# Minibinder interactions with an actinomycete CHAT domain-containing protein

The target is a CHAT domain-containing protein from Actinomycetes.

Target sequence: MARWKRPAIWAMESKWSPSVRDVRSVTPVLNALQAAGAARYAHVVINSPEDFDKQLKRLGQKQHEDFTIGYIAMHGSPGKVYTGRKSIDLVSTGQKLPSGALKKKVLHFGSCSVLTDEDQQQELLKALGAKAITGFTKDVDWMECLAFELLLFSALSYYQRSSYAETYIRKHHGEFAERLGFVMVR

Starting binder: SKPRKRIIAIAAAAQLIEAMADMDDSADDDQVSFLFKEIQKFVADALARDDDDDDDDRDDDDDD

Here is the predicted structure of the unmutated complex.
């Protein structure tokens, strides 16, 4: 089996601050993954809750089945992500999706607060209908978050089963995962 | 092929480290050393995953 498309990353990123001088982006991680041949990517900027809903629905379309990883690079709070000052309730977003649209996707939340409420983790997974969701339960540093995400996406793009990717991370990067409070909910 | 993929993987990791350093001038030396060590595993994996040369070889050079 030689030419099947490798998994691709669907990155949805919001501005990290209102300053025009803030040039922070997750694209260096995505570029490194693509340059190393680990994963291709699509990158879209999210400027409104309507953009978020639209792009998440697009991820679930059949023509995007090779995008097995959704990367939500946005500020968050328990159960929510933000574009600027506008909040997006993830349970409500999941309720708008076609049934089963994200069932083959792993969704990673690249902000420190979305999954900090352990009691809500299964509710979020169920509402989004994803194969798994990942994130951090501790406050995370920008640099450490990006470095860990490089390693996480390398593993997720290599192993088709998300449980194998988690095992790899715990085995080879266990200290790092624990430092960040990394969790995979499935 | 394999040597070029190795160079590209190393360069990608170096560019990521440079981008991270540009974003945080106050990074602790121990933190940077730790992250550099962890990222080296990404490079090692990229090299190991490409031990297979090219999976689509049109090497029937018998015409020569």
């Amino acid at each position: 089996m030689a030419r099947w498309k490798r998994p691709a990353i669907w990155a949805m990123e919001s501005k990290w601050s209102p300053s025009v001088r803030d040039v922070r982006s997750v694209t260096p991680v995505l570029n490194a993954l693509q340059a190393a041949g680990a994963a291709r990517y699509a990158h879209v900027v999210i400027n409104s809750p309507e953009d978020f809903d639209k792009q998440l629905k697009r991820l679930g379309q059949k023509q995007h089945e090779d995008f097995t990883i959704g990367y939500i690079a946005m500020h968050g709070s328990p159960g929510k992500v933000y574009t600027g000052r506008k909040s997006i309730d993830l349970v409500s977003t999941g309720q708008k999706l076609p049934s089963g649209a994200l069932k083959k996707k792993v969704l990673h939340f690249g902000s420190c607060s979305v999954l900090t409420d352990e009691d809500q983790q299964q509710e979020l997974l169920k509402a989004l209908g994803a194969k798994a969701i990942t994130g951090f339960t501790k406050d995370v540093d920008w640099m450490e978050c990006l470095a860990f995400e490089l390693l996480l996406f390398s593993a997720l793009s290599y192993y088709q089963r998300s449980s194998y990717a988690e095992t790899y991370i715990r085995k080879h990067h266990g200290e790092f995962a624990e430092r960040l409070g990394f969790v995979m909910v499935r | 092929s394999k040597p070029r993929k190795r160079i590209i993987a190393i360069a990608a990791a170096a560019q990521l480290i440079e981008a991270m350093a540009d974003m945080d001038d106050s990074a602790d030396d121990d933190q940077v050393s730790f992250l550099f060590k962890e990222i080296q595993k990404f490079v090692a994996d990229a090299l190991a995953r490409d031990d297979d040369d090219d999976d689509d070889d049109r090497d029937d050079d018998d015409d020569d």

All structures and effects described here come from computation and remain unverified by experiment.

## The binder's second helix

The main point about p.Phe34Leu + p.Arg49Lys is that it is predicted to bind far more weakly than the template, the best design so far and here the starting binder. Phe34 originally packs against target Phe176 and Arg179, and Arg49 against target Tyr158. Both replacements are smaller and may cover less surface, but the mutant has no reliable placement from which to judge.

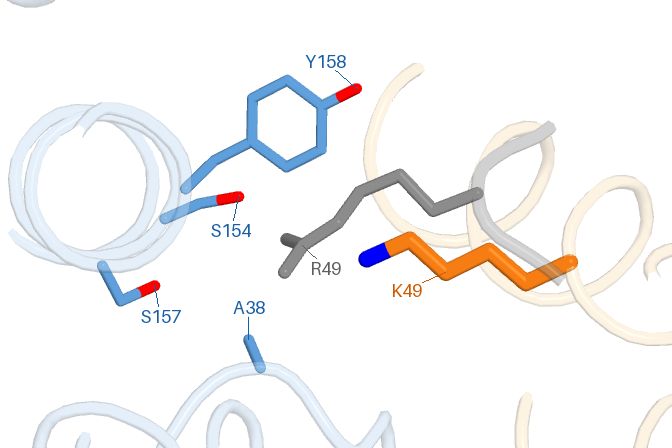
The p.Arg49Lys replacement overlaid on the template's pose near target Ser154 and Tyr158, with the old side chain gray, the new one orange and target residues blue. Only one of the repeated predictions is pictured each time, with dashes for its possible hydrogen bonds; only those that persist from model to model count as bonds in the text.

Mutant p.Phe34Asn + p.Ile39Phe is probably a much worse binder. Asparagine removes the ring beside target Phe176, while phenylalanine may crowd the place where Ile39 meets target Ala147 and Leu150. The complex is too uncertain to separate these effects.

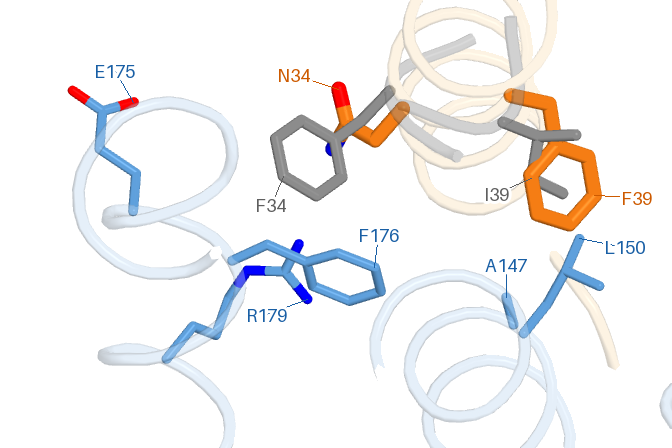
The p.Phe34Asn + p.Ile39Phe replacements with target Ala147, Leu150, Phe176 and Arg179.

After p.Phe42Tyr + p.Ala46Asn, predicted affinity is lower. Phe42 lies among target Leu33, Ala36, Leu150 and Ser154, whereas Tyr42 leaves the first two and meets Leu151. Asn46 only grazes the target, as alanine did, and binder Ile39 and Lys41 lose their packing. A hydroxyl may suit this largely nonpolar site poorly, although Asn46 could also contribute.

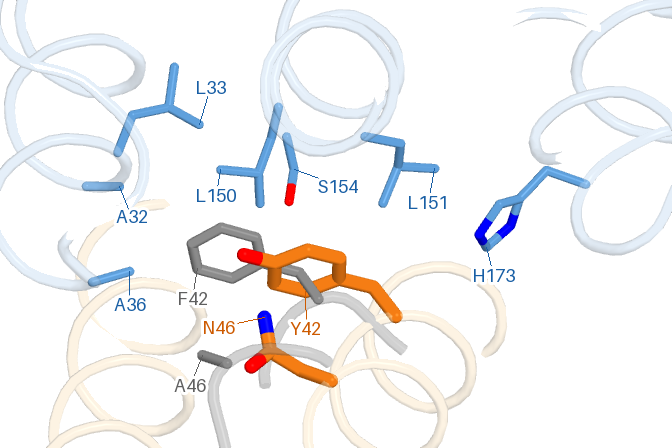
The p.Phe42Tyr + p.Ala46Asn replacements with target Leu33, Ala36, Leu150, Leu151 and Ser154.

## The Met143 patch and flanking contacts

The binder bearing p.Met20Asp + p.Leu35Gly falls far below the template in the predictions, with no dependable pose. Met20 and Leu35 both cover target Met143, the former also reaching Ala147 and the latter Glu144 and Phe176. A charge at one position and no side chain at the other plausibly dismantle this hydrophobic cluster.

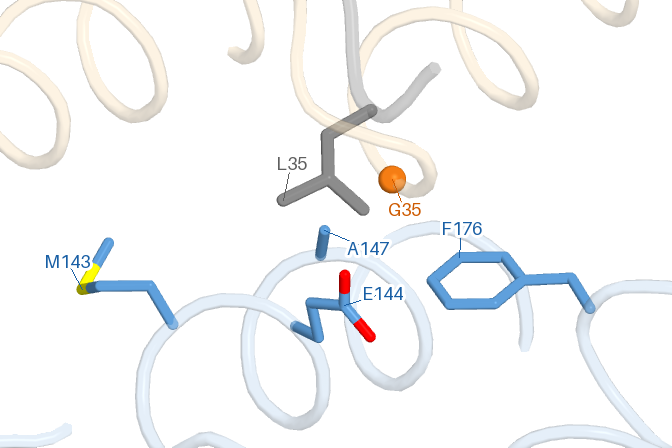
The p.Leu35Gly replacement with target Met143, Glu144, Ala147 and Phe176.

For p.Met23Gln + p.Phe34Tyr, the model predicts a greatly weakened interaction and leaves the arrangement unresolved. Met23 normally rests against target Arg24 and Trp142, where a polar amide may substitute poorly for its thioether. Tyr34 preserves a ring, and its own effect cannot be isolated.

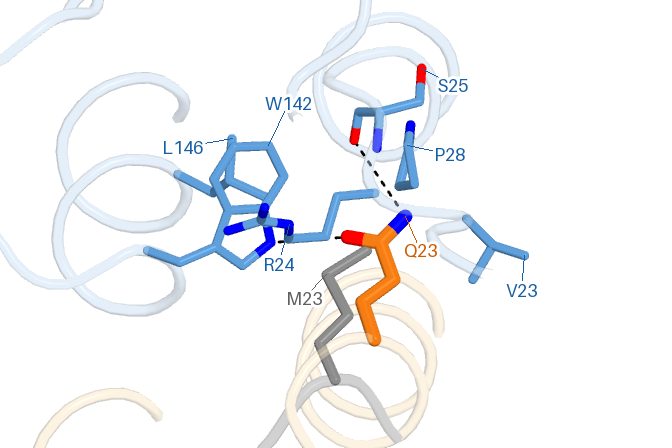
The p.Met23Gln replacement with target Arg24 and Trp142.

Mutant p.Lys41Leu + p.Asp55Asn likely binds far less well. In the template, Lys41 lies along target His173 and Asp55 forms a salt bridge with target Arg3. Shortening the first and neutralizing the second could cost both contacts, though no trustworthy complex confirms this.

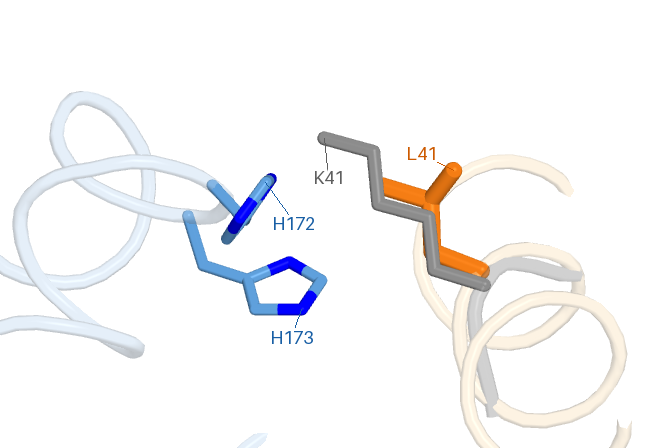
The p.Lys41Leu replacement with target His172 and His173.

With p.Phe34Asp + p.Leu35Trp, computed affinity drops sharply and the binder's position becomes uncertain. Aspartate removes the ring from target Phe176 and brings negative charge near target Glu144. Tryptophan may be too bulky for leucine's place beside target Met143.

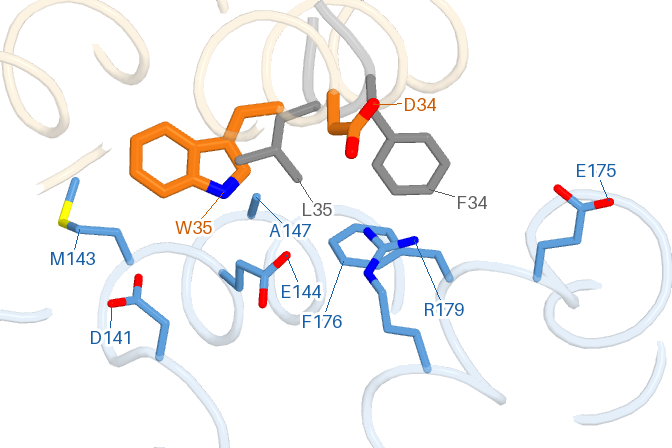
The p.Phe34Asp + p.Leu35Trp replacements with target Met143, Glu144, Phe176 and Arg179.

The p.Phe42Leu + p.Asp56Trp binder is expected to underperform the template by a wide margin, and it docks unconvincingly. Asp56 has no lasting target contact, so suspicion falls on position 42, where leucine may not span the gap between target Leu33 and Leu150. An effect of the tryptophan remains possible.

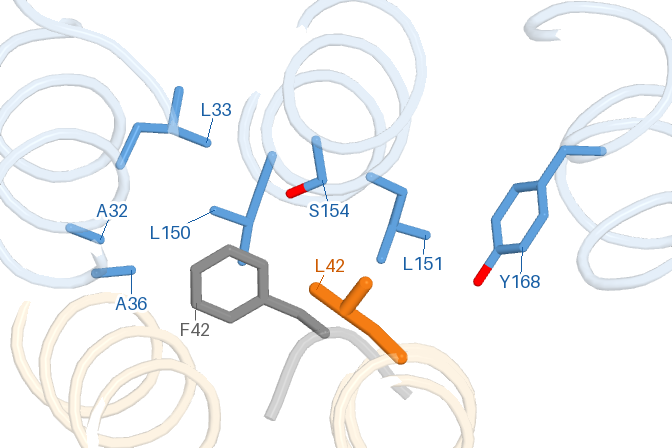
The p.Phe42Leu replacement with target Leu33, Ala36, Leu150 and Ser154.

The predicted effect of p.Ala27Gly + p.Leu35Gln is a severe weakening, with no well-defined complex. Both original side chains touch target Met143. Glycine removes a methyl group and may loosen the binder's loop, while glutamine makes a hydrophobic contact polar. The starting binder remains the template.

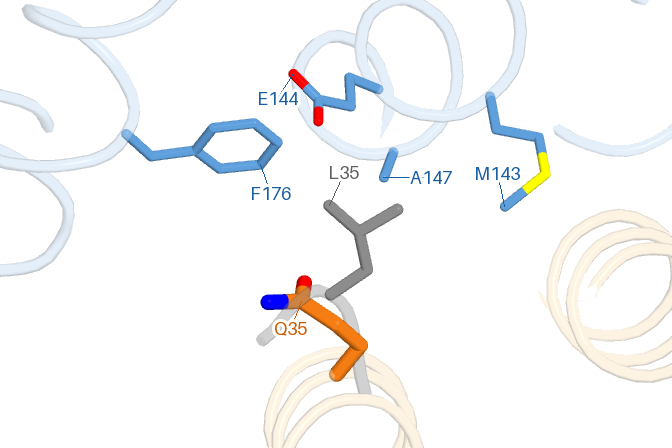
The p.Leu35Gln replacement overlaid on the template's pose, with target Met143, Glu144 and Phe176.

## The target's tyrosines and the binder's first helix

Mutant p.Phe34Tyr + p.Arg49Phe is probably a better binder, and it becomes the template. Tyr34 retains target Phe176 and Arg179. Where Arg49 met only target Tyr158, Phe49 also packs against Ser154, Ala155, Tyr159 and Tyr168, suggesting that this tyrosine-rich surface suits an aromatic ring. Some packing by binder Ile8 and Met20 is lost. Since Tyr34 also occurred in the p.Met23Gln mutant, either Gln23 was harmful there or Phe49 compensates here, or both.

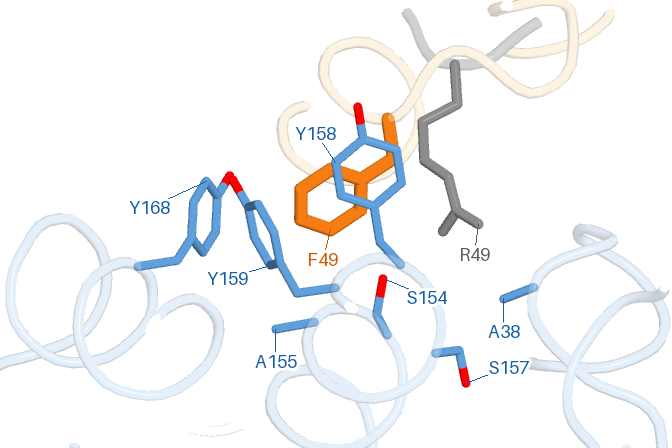
The p.Arg49Phe replacement with target Ser154, Ala155, Tyr158, Tyr159 and Tyr168.

After p.Asp45Val + p.Asp59Asn, modelled affinity is far lower than the new template's, and no credible pose emerges. Asp45 hydrogen-bonds to target Tyr168 and His173, which a valine side chain cannot do. Asp59 merely brushes target Gln160 and seems the less likely cause.

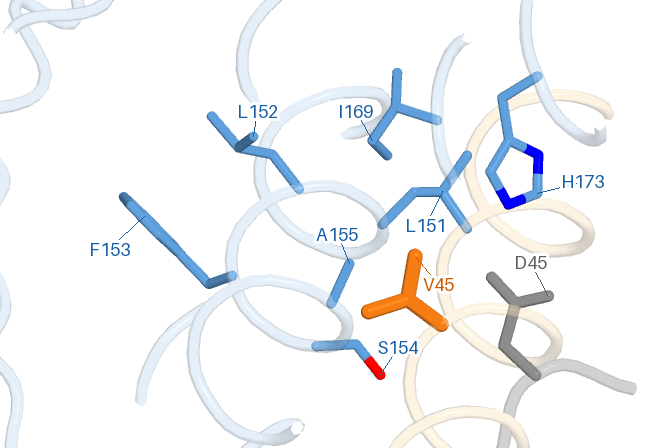
The p.Asp45Val replacement overlaid on the template's pose, with target Leu151, Ser154 and His173.

The binder carrying p.Met20Ile + p.Lys41Phe trails the template badly in the predictions and cannot be placed reliably. Branched isoleucine may fit target Met143 less readily than flexible methionine, while phenylalanine puts a rigid, uncharged ring beside target His173.

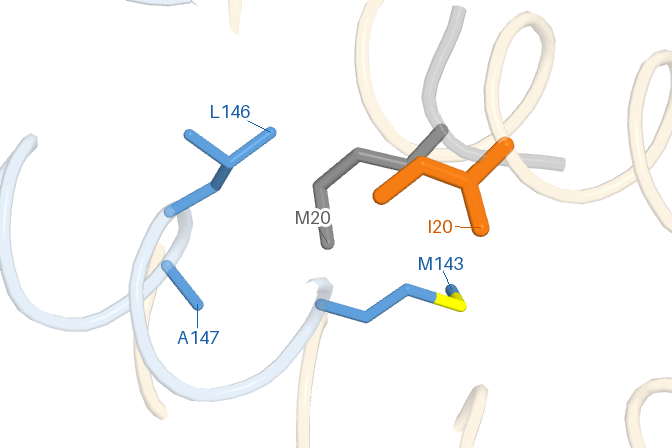
The p.Met20Ile replacement overlaid on the template's pose, with target Met143, Leu146 and Ala147.

What matters about p.Leu35Met + p.Asp45Tyr is that it greatly weakens the computed interaction, leaving the pose in doubt. Methionine preserves hydrophobicity beside target Met143 and Glu144 but changes shape. Tyrosine is probably too long to reproduce the hydrogen bonds of Asp45 to target Tyr168 and His173.

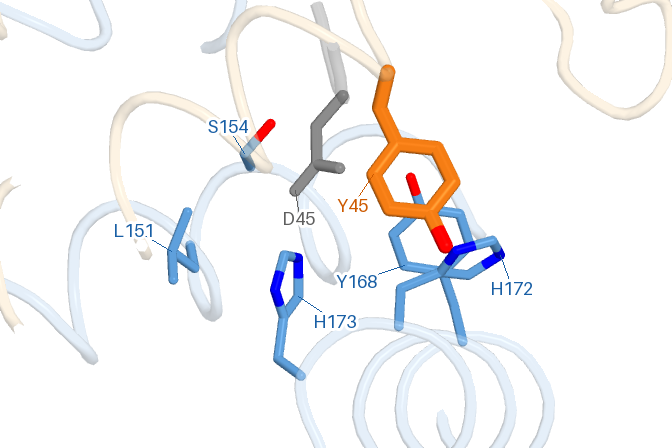
The p.Asp45Tyr replacement overlaid on the template's pose, with target Tyr168, His172 and His173.

Mutant p.Ala12Leu + p.Met20Leu is likely a far poorer binder, without a settled orientation. Ala12 sits against target Ala32, where leucine may force the helices apart. At position 20, facing target Met143, hydrophobicity alone may again be insufficient.

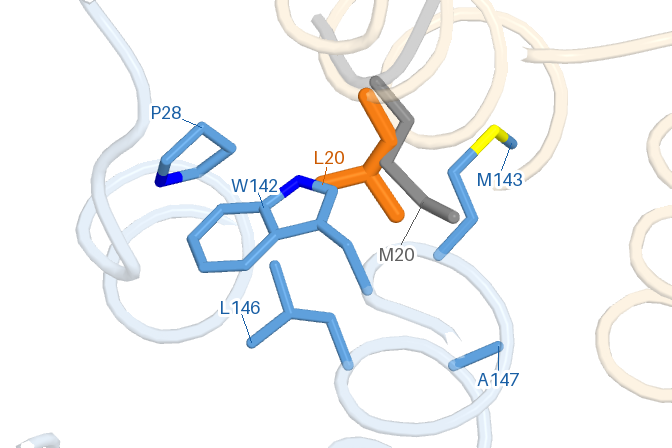
The p.Met20Leu replacement with target Met143, Leu146 and Ala147.

## The interface margins and the acidic tail

Following p.Gln31Lys + p.Asp64Gln, predicted affinity is higher, and this mutant becomes the template. Gln31 hydrogen-bonded to target Asp141 and Glu144, whereas Lys31 forms a salt bridge with Asp141 and packs against Met143. Binder Tyr34 now hydrogen-bonds to target Glu144 and Arg179, at some cost to its Phe176 packing, and binder Glu38 pairs with Arg179. Position 64 makes no persistent contact in either form, so a positive charge at this acidic edge is the likelier explanation.

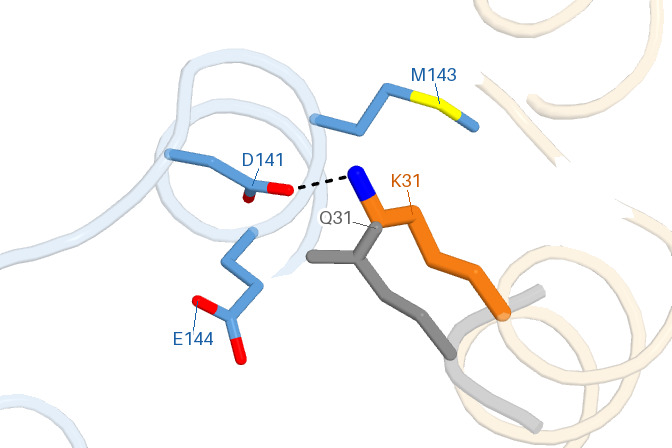
The p.Gln31Lys replacement with target Asp141, Met143 and Glu144.

The binder bearing p.Ile8Pro + p.Ile39Ala is predicted to perform far below the template, with no secure placement. Ile8 only skims target Ala35 and Ala36, but proline could disrupt the binder's first helix. Alanine would leave space where Ile39 meets target Ala147 and Leu150.

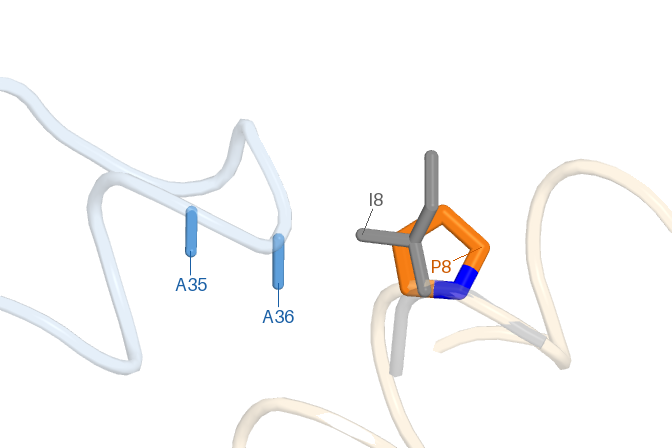
The p.Ile8Pro replacement with target Ala35 and Ala36.

The notable feature of p.Val43Ala + p.Asp53Arg is that it strengthens the predicted interaction, and both replacements enter the template. Neither original residue holds a steady target contact, nor does Ala43, but the long Arg53 side chain hydrogen-bonds to target Tyr158. Binder Leu35 and Phe42 also regain packing against target Phe176 and Leu33, respectively. The new bond may help, although an indirect effect of Ala43 is possible.

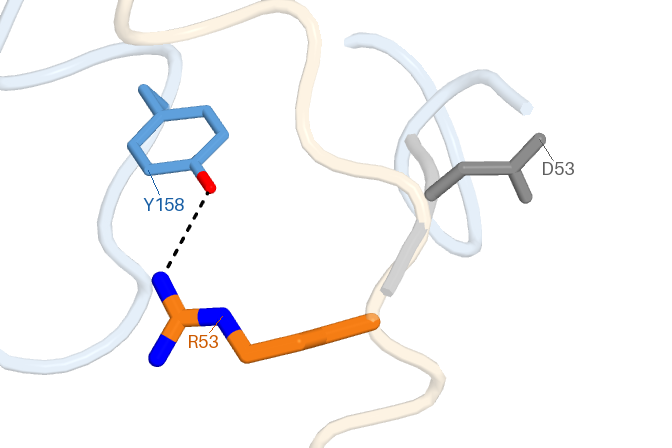
The p.Asp53Arg replacement with target Tyr158, the earlier binder overlaid on the new pose.

Mutant p.Ala48His + p.Asp60Ser is probably neutral for binding and is not retained. His48 packs against target Tyr168, which alanine hardly reached, while Ser60 reduces the contact of Asp60 with target Arg161 to a light touch. These changes may cancel, or both may matter little.

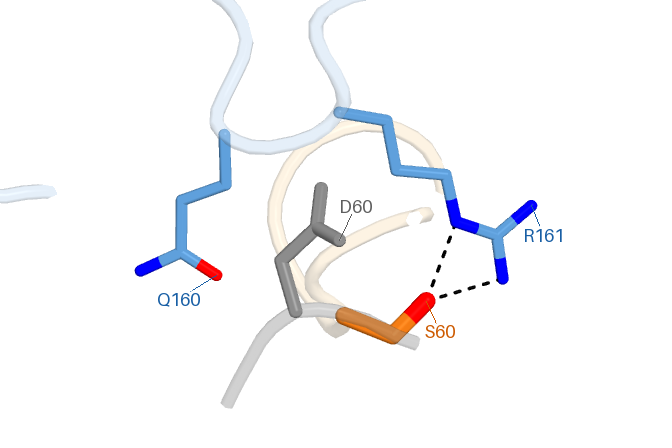
The p.Asp60Ser replacement with target Gln160 and Arg161, the earlier binder overlaid on the new pose.

## The interface as a whole

The best design carries p.Gln31Lys + p.Phe34Tyr + p.Val43Ala + p.Arg49Phe + p.Asp53Arg + p.Asp64Gln. It is predicted to bind far better than the starting binder, through a confidently modelled interface.

Final binder: SKPRKRIIAIAAAAQLIEAMADMDDSADDDKVSYLFKEIQKFAADALAFDDDRDDDDRDDDDDQ

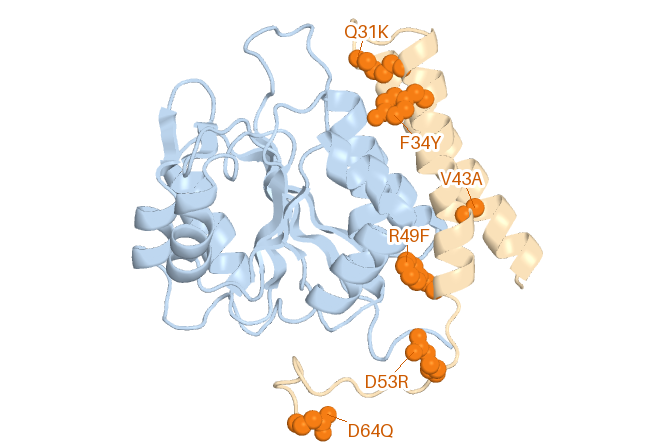
The final complex, with the target pale blue, the binder pale orange and side chains that differ from the start as orange spheres.

Because every mutant pairs two replacements, preferences at single positions are inferences. The predictions favor a closely fitted hydrophobic core: binder Met20 and Leu35 around target Met143, Leu16, Ile39 and Phe42 around target Leu150, Met23 beside target Arg24, and small Ala12 against target Ala32. They also favor aromatic rings at position 34, facing target Phe176, and at 49, among the target's tyrosines.

At the margins, the favored side chains are Lys31 opposite target Asp141, Glu38 opposite Arg179, Lys41 along His173, Asp45 bonded to Tyr168 and His173, and Arg53 reaching Tyr158. The predictions argue against proline in the first helix, loss of the ring at 34, loss of the aspartate at 45, and changes to the polarity, size or branching of the core residues, even seemingly conservative ones.